Researcher: The target is a CBS domain protein from Propionibacteriales, or possibly one domain of it: MTLVREVMTAGPIGLPEDATLTDAAREMRSKNVGALFTFSDTGVRGMVTDRDIVVRGLAEGADPDTTPVQDVASESLVTVQASSSTDEAARLMQEQGVRRLPVVDGDEVVGLVSLEDLAAR

The starting binder is a nanobody, numbered sequentially along its chain: QVQLQESGGGLVQAGGSLRLSCAASAAIFDHRPYGWYRQAPGKERAAAAAAFISDGQFAADSVKGRFTISRDNAKNTVYLQMNSLKPEDTAVYYCAAIGLRIGRSNYWGQGTQVTVSS

Backbone model:
């Protein structure tokens, strides 16, 4: 049984909620990730994906140099435990129609797991 | 017990520079993002710059090119280098260690005053 923590991208990679879509795209390129957490002055607030930027941002005519990333982010996060099996994570991704899940240990964010991470195992 | 200690604030002439430091206790902070936030009189607190675990940096548009955040993980210390300071940069600057519990508060320092005279 392979655990999510064994294949996940460790650490909450992200940006402040008022960073722009362009800032987010550059960070995704720099860190080779397809999703970022968003941070507020009250902690982790949500998550934004490259698909969110394209579909919710650019397709809606948003200016990527001025639009805050939080405008296209998701705040209602479905998470998976770091101690869960990779099979459970894959099942949850399929149920939710998502390719990435925040990984938590208890109620604390510890990383991100993608469908690609699961397939490589 | 989480403790964040800011230092390095003060009075500086416009065009000058300051370096702020934020020291954190060693046991808690080797795996979390840090940010510098500022609050000018009559304004809400807003992010100025952030350092992330993955060496990423963010700077708000009003300070891009002038402020640089860095972190020294061996010392659990985050720095804010502030160059070409303007009177508009006058604010209380707060160091924050980002709360990892979704929707739960950050850890905050007490703040350090930066005053930029014209």
């Amino acid at each position: 049984m392979t655990l999510v923590r064994e294949v996940m991208t460790a650490g909450p990679i992200g940006l402040p909620e008022d960073a722009t879509l362009t800032d987010a795209a550059r960070e995704m390129r720099s860190k080779n990730v397809g999703a970022l957490f968003t941070f507020s002055d009250t902690g982790v607030r949500g998550m934004v994906t490259d698909r969110d930027i394209v579909v919710r941002g650019l397709a809606e005519g948003a200016d990527p140099d001025t639009t805050p990333v939080q405008d296209v982010a998701s705040e209602s996060l479905v998470t998976v435990q770091a101690s869960s099996s990779t099979d459970e994570a894959a099942r949850l991704m399929q149920e939710q129609g998502v390719r990435r899940l925040p990984v938590v240990d208890g109620d604390e964010v510890v990383g991100l797991v993608s469908l690609e991470d699961l397939a490589a195992r | 017990q989480v403790q964040l200690q800011e230092s390095g604030g003060g009075l500086v002439q416009a065009g000058g520079s300051l370096r702020l430091s934020c020291a954190a206790s060693a046991a808690i902070f080797d795996h979390r993002p840090y940010g510098w936030y500022r609050q000018a009189p009559g304004k809400e607190r807003a992010a100025a710059a952030a350092a992330f675990i993955s060496d990423g940096q963010f700077a708000a548009d009003s300070v891009k090119g002038r402020f640089t955040i860095s972190r020294d993980n061996a010392k659990n210390t985050v720095y804010l280098q502030m160059n070409s300071l303007k009177p508009e940069d006058t604010a209380v600057y707060y160091c924050a260690a980002i709360g990892l519990r979704i929707g739960r508060s950050n850890y905050w320092g007490q703040g350090t005053q930066v005053t930029v005279s014209s």

Where does it sit?

Modeller: It covers an apolar patch around the target's Pro12, Leu15, Pro16 and Phe39, with acidic Asp23, Asp41, Asp107 and Glu108 nearby. All structures and effects here are computed, not measured.

Researcher: The first trial changes leucine 100 to proline and arginine 101 to tyrosine, in CDR3. What happens?

Modeller: Predicted binding is far weaker. Leu100 lies against the target's Pro12 and Glu108 and hydrogen-bonds to its Val109, backbone to backbone, while Arg101 forms a salt bridge with its Asp107. The variant has no reliable placement. Proline lacks a backbone NH and tyrosine lacks the charge, so either could be responsible.

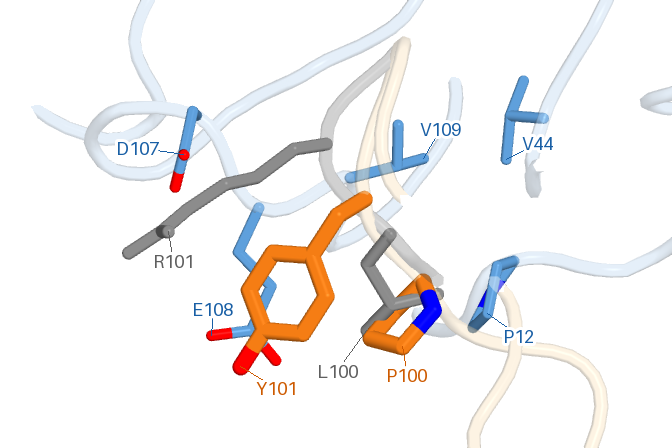
Leucine 100 to proline and arginine 101 to tyrosine, with old side chains gray, new ones orange, and target residues including Pro12, Asp107 and Val109 blue. Only one of the repeated predictions is pictured each time, with dashes for its possible hydrogen bonds; the discussion ignores those that don't recur across predictions.

Researcher: What about serine 54 to arginine with aspartate 55 to threonine, in CDR2?

Modeller: The pair comes out behind in the prediction. Both original residues graze the target's Lys31. Arg54 finds no lasting partner, and Thr55 only brushes the target's Glu27, Ser30 and Lys31. Losing a negative charge near that lysine may contribute.

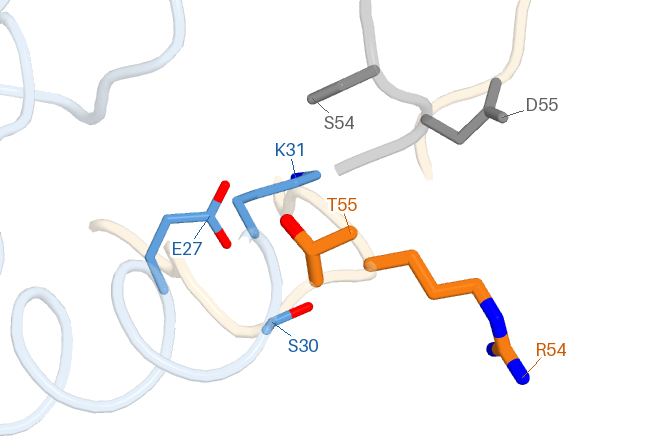
Serine 54 to arginine and aspartate 55 to threonine near target Glu27, Ser30 and Lys31, with the old binder overlaid on the new pose.

Researcher: And aspartate 55 to methionine alone?

Modeller: Computed binding goes down, although methionine reaches the target's Leu15 and Glu27. Both replacements remove the acid, which may matter more than added contact.

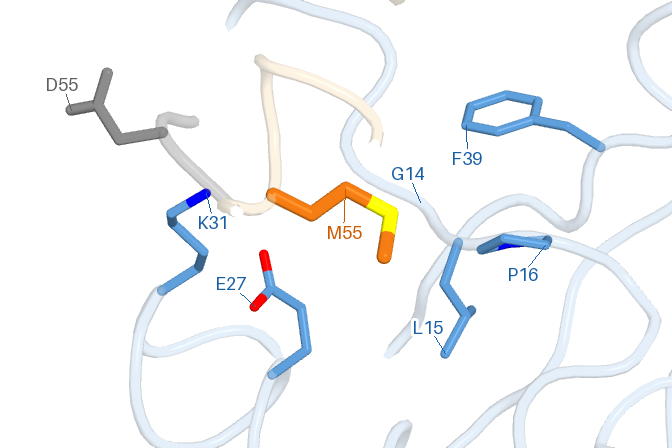
Aspartate 55 to methionine near target Leu15, Glu27 and Lys31, with the old binder overlaid on the new pose.

Researcher: In CDR3, how does arginine 104 to phenylalanine fare?

Modeller: Predicted binding is about the same. Either side chain only skims the target's Thr42 and Gly43. The binder's Asn106 loses its packing against Thr42, at no evident cost.

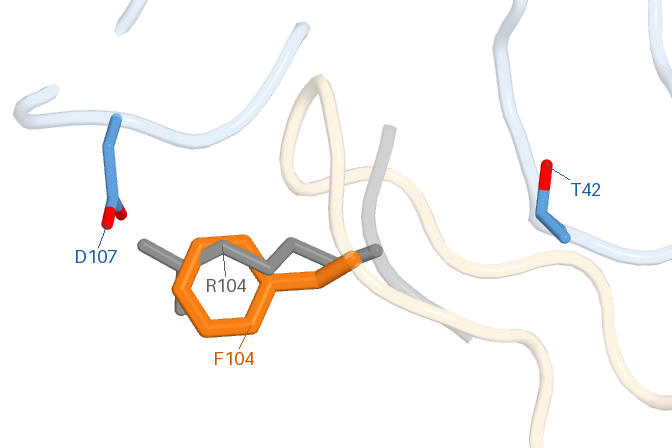
Arginine 104 to phenylalanine beside target Thr42 and Asp107.

Researcher: And arginine 104 to lysine?

Modeller: It comes out level in the prediction, with the same faint contacts. Since both an aromatic ring and another positive charge are tolerated, this position seems peripheral. Arginine stays.

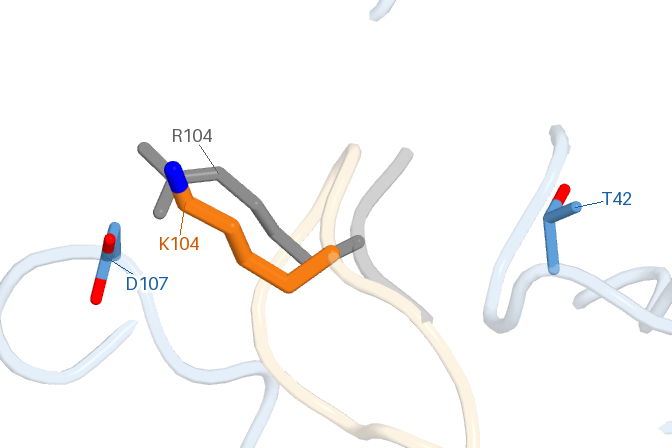
Arginine 104 to lysine beside target Thr42 and Asp107.

Researcher: What do glycine 99 to alanine and glycine 103 to leucine do in that loop?

Modeller: Computed binding falls sharply, and no dependable pose emerges. Gly99 makes a backbone hydrogen bond with the target's Val44, while Gly103 has no regular partner. Glycine permits backbone bends that other residues resist, so either change might distort the loop.

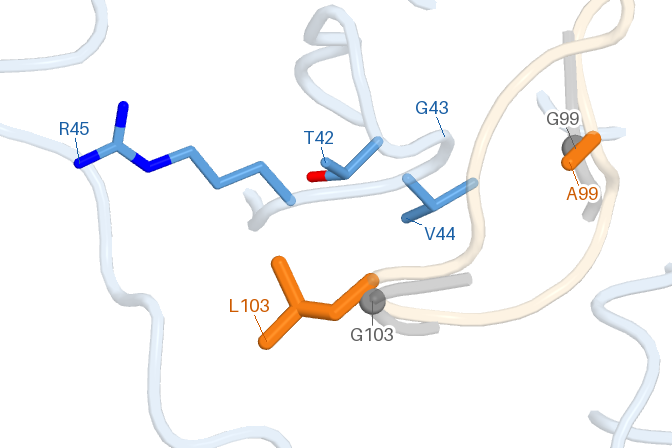
Glycine 99 to alanine and glycine 103 to leucine near target Thr42, Gly43 and Val44.

Researcher: How about arginine 101 to aspartate with glycine 103 to aspartate?

Modeller: This variant is predicted to bind much more weakly, and its position is again uncertain. An acid replaces the salt-bridging arginine beside the target's Asp107 and Glu108. Repulsion is plausible, but so is a cost from replacing Gly103.

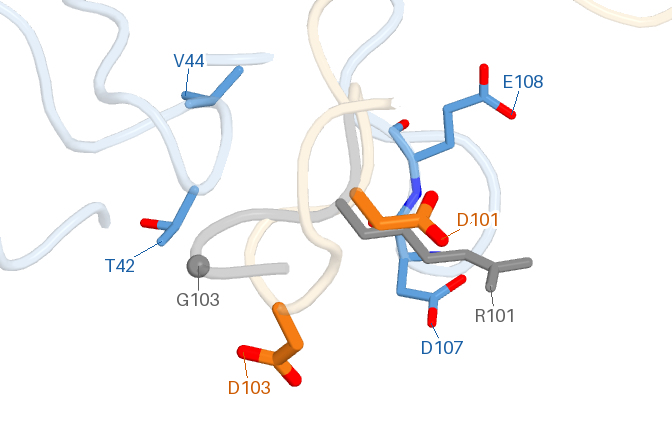
Arginine 101 and glycine 103, each changed to aspartate, near target Thr42, Asp107 and Glu108.

Researcher: Next is phenylalanine 58 to tryptophan in CDR2, with glycine 99 to glutamine.

Modeller: Predicted binding is stronger, making this the best design so far. Trp58 keeps phenylalanine's contacts with the target's Leu15, Pro16, Ala19 and Asp23, and adds a hydrogen bond to Asp23, which its ring NH makes possible. Gln99 loses the backbone bond to the target's Val44 and only grazes it. Tryptophan looks the likelier contributor, though neither change is isolated. Position 99 evidently need not be glycine.

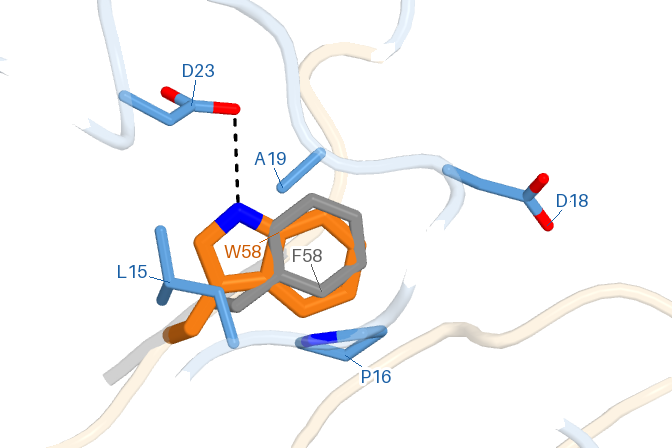
Phenylalanine 58 to tryptophan among target Leu15, Pro16, Ala19 and Asp23.

Researcher: On that design, what about glycine 56 to aspartate and tryptophan 58 to leucine?

Modeller: Computed binding goes down. Where Gly56 hardly meets the target, aspartate gains a salt bridge with Lys31 and a hydrogen bond to Ser30, but sits near the like-charged Glu27. Leu58 loses the target's Pro16 and Ala19 and the hydrogen bond to Asp23. The repulsion or the smaller side chain could outweigh the gains.

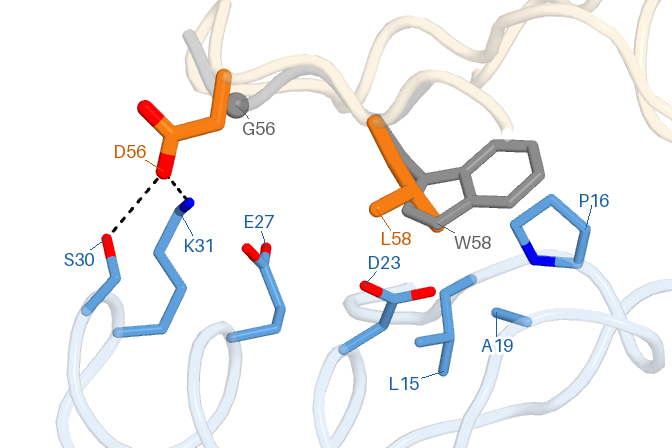
Glycine 56 to aspartate and tryptophan 58 to leucine near target Pro16, Asp23, Glu27 and Lys31.

Researcher: And serine 54 to glycine, with serine 105 to isoleucine in CDR3?

Modeller: They come out behind in the prediction. Position 54 loses its light touch on the target's Lys31. Ile105, like serine, only skims the target's Thr42, and the binder's Asn106 stops packing there. These small losses single out neither change.

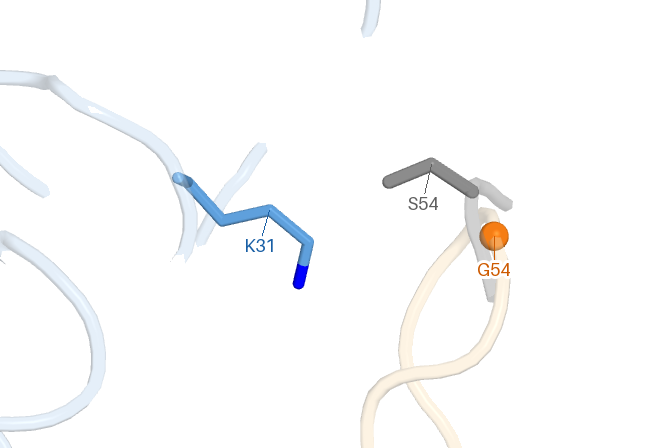
Serine 54 to glycine beside target Lys31.

Researcher: What if serine 105 to isoleucine goes with glycine 56 to arginine?

Modeller: Predicted binding is weaker. Arg56 gains a hydrogen bond to the target's Ser30, and Ile105 remains marginal, so the contacts don't explain it. The isoleucine shared by both trials is a suspect, but no more.

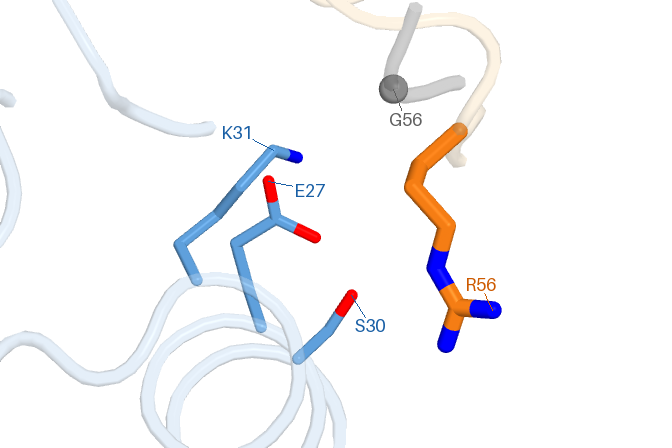
Glycine 56 to arginine near target Glu27, Ser30 and Lys31.

Researcher: How does leucine 100 to isoleucine compare?

Modeller: It is predicted to bind more weakly, despite keeping the contacts with the target's Pro12 and Glu108 and the backbone bond to Val109. Isoleucine branches closer to the backbone, so I infer that shape matters here as well as hydrophobicity.

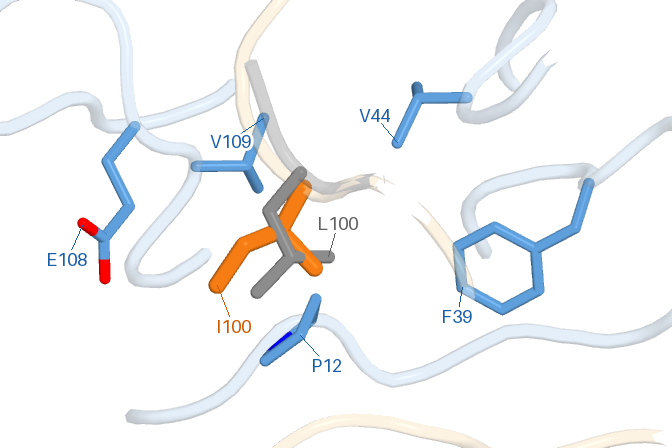
Leucine 100 to isoleucine among target Pro12, Phe39, Glu108 and Val109.

Researcher: And phenylalanine 52 to methionine, in CDR2?

Modeller: Computed binding goes up, and this becomes the best design so far. Phe52 rests on the target's Gly14, Leu15, Pro16 and Phe39, yet methionine holds no consistent contact. Its neighbours shift: the binder's Ala51 takes over from Ala50 against Pro16, and Ile53 moves from Pro12 to Leu15. A flexible side chain may let the loop settle differently, but the contacts alone don't account for the gain.

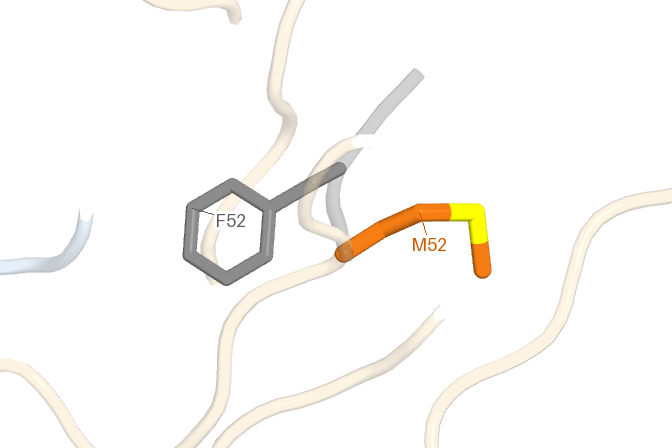
Phenylalanine 52 to methionine, with the old binder overlaid on the new pose and no target residue near enough to draw.

Researcher: What does glycine 56 to serine do from there?

Modeller: Predicted binding is essentially unchanged, so glycine stays. Serine adds hydrogen bonds to the target's Glu27 and Lys31, the binder's Met52 meets Leu15, and its Ala50 and Ile53 regain their earlier partners. Exposed hydrogen bonds may gain little because they replace bonds to water.

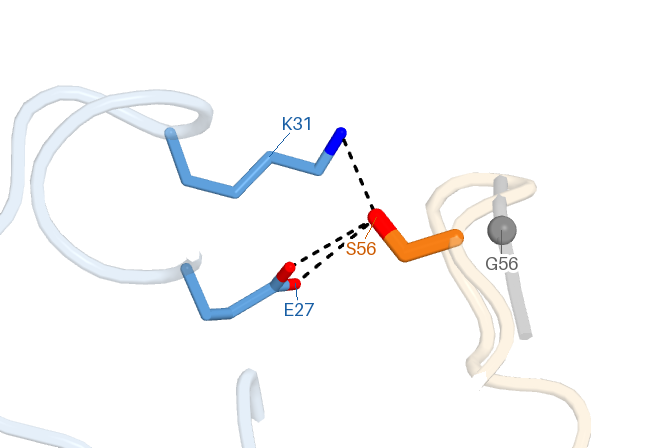
Glycine 56 to serine beside target Glu27 and Lys31.

Researcher: What about leucine 100 to alanine with serine 105 to threonine?

Modeller: They come out far behind in the prediction. Ala100 keeps the target's Pro12 and Val109 but no longer reaches Glu108, while Thr105 still just brushes Thr42. CDR3 gains backbone bonds to the target's Val44 and Thr42, but its Ile102 loses one to Asp107. The framework's Tyr37 and Arg45 also let go of the target's Asp41. Shortening leucine may unsettle the whole fit, though threonine could contribute.

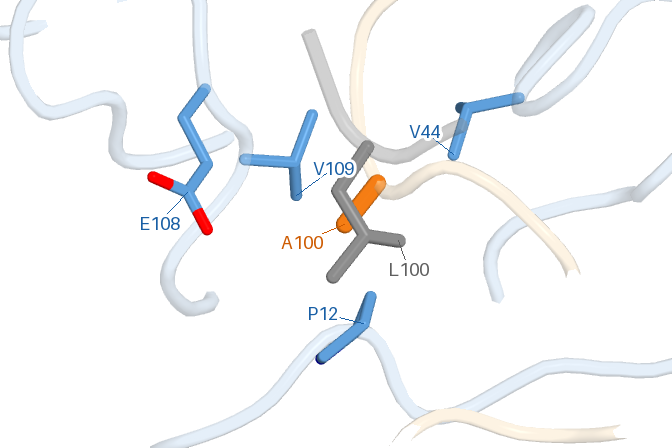
Leucine 100 to alanine among target Pro12, Val44, Glu108 and Val109.

Researcher: And arginine 101 to leucine with serine 105 to leucine?

Modeller: Predicted binding is much weaker. Leu101 still lies against the target's Asp107 and Glu108 but cannot form the salt bridge. Leu105 makes firmer contact with the target's Thr42 than serine does. The lost charge is the likelier cause, as every replacement of Arg101 accompanies a large drop, though always with a second change.

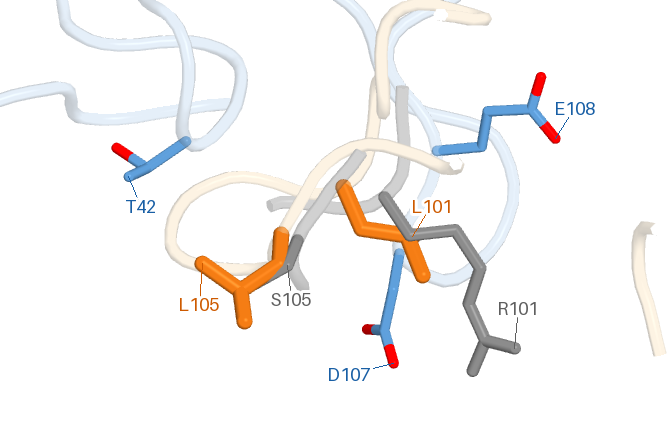
Arginine 101 and serine 105, each changed to leucine, near target Thr42, Asp107 and Glu108.

Researcher: How about serine 54 to arginine with isoleucine 98 to tyrosine, in CDR3?

Modeller: The pair is predicted to bind more tightly and is carried forward. Ser54 touches the target's Lys31; arginine keeps that contact, adds a hydrogen bond to Lys31 through its own backbone, and reaches Ile13. Tyr98, like isoleucine, sits against the target's Phe39, where a ring may fit well. The binder's Met52 meets Gly14 and Leu15 as nearby contacts shuffle. Arg54 appears earlier in a pair with weaker computed binding, so either context matters or tyrosine supplies the gain.

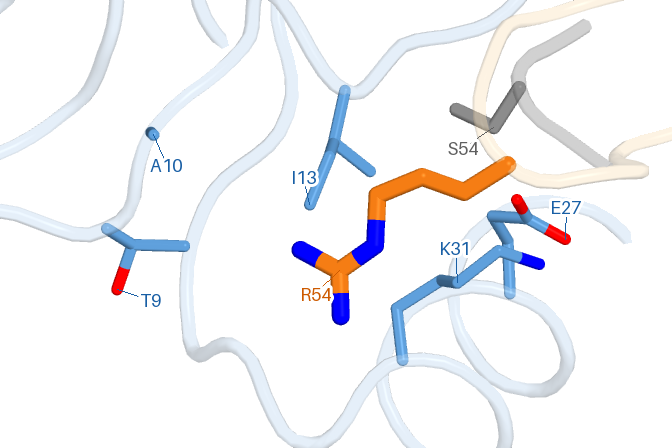
Serine 54 to arginine near target Ile13, Glu27 and Lys31.

Researcher: Which design is best overall?

Modeller: That one, with Met52, Arg54, Trp58, Tyr98 and Gln99. Its modelled interface is confident, and it is predicted to bind far more tightly than the start: QVQLQESGGGLVQAGGSLRLSCAASAAIFDHRPYGWYRQAPGKERAAAAAAMIRDGQWAADSVKGRFTISRDNAKNTVYLQMNSLKPEDTAVYYCAAYQLRIGRSNYWGQGTQVTVSS

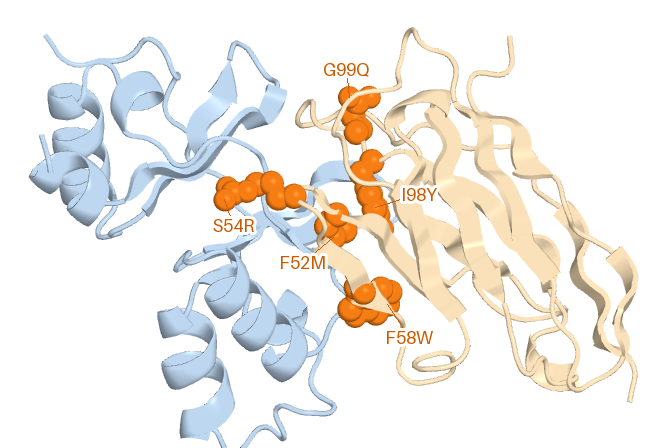
The final complex, with the target pale blue, the binder pale orange and the changed side chains as orange spheres.

Researcher: So what does this target want from a binder?

Modeller: The predictions favor apolar cover for its central patch, with polar partners for the acids around it. In CDR2, that means flexible Met52 over the target's Gly14 to Pro16 and Phe39, Ile53 at its Pro12, and a large ring at 58 that can hydrogen-bond to its Asp23. In CDR3, they favor a hydrophobic or aromatic residue at 98 against the target's Phe39, leucine at 100 with its backbone paired to Val109, and positive Arg101 facing Asp107. The framework, unchanged throughout, meets the target's Asp41 with Tyr37, Arg45 and Trp108, and its Asp23 with Lys64.

Binder position 104 is tolerant, and extra hydrogen bonds from 56 bring no predicted gain. The predictions argue against reshaping Leu100, removing the charge at 101 or replacing Asp55. Gly103 and Ser105 also look safer left alone, although the evidence for both comes only from paired changes.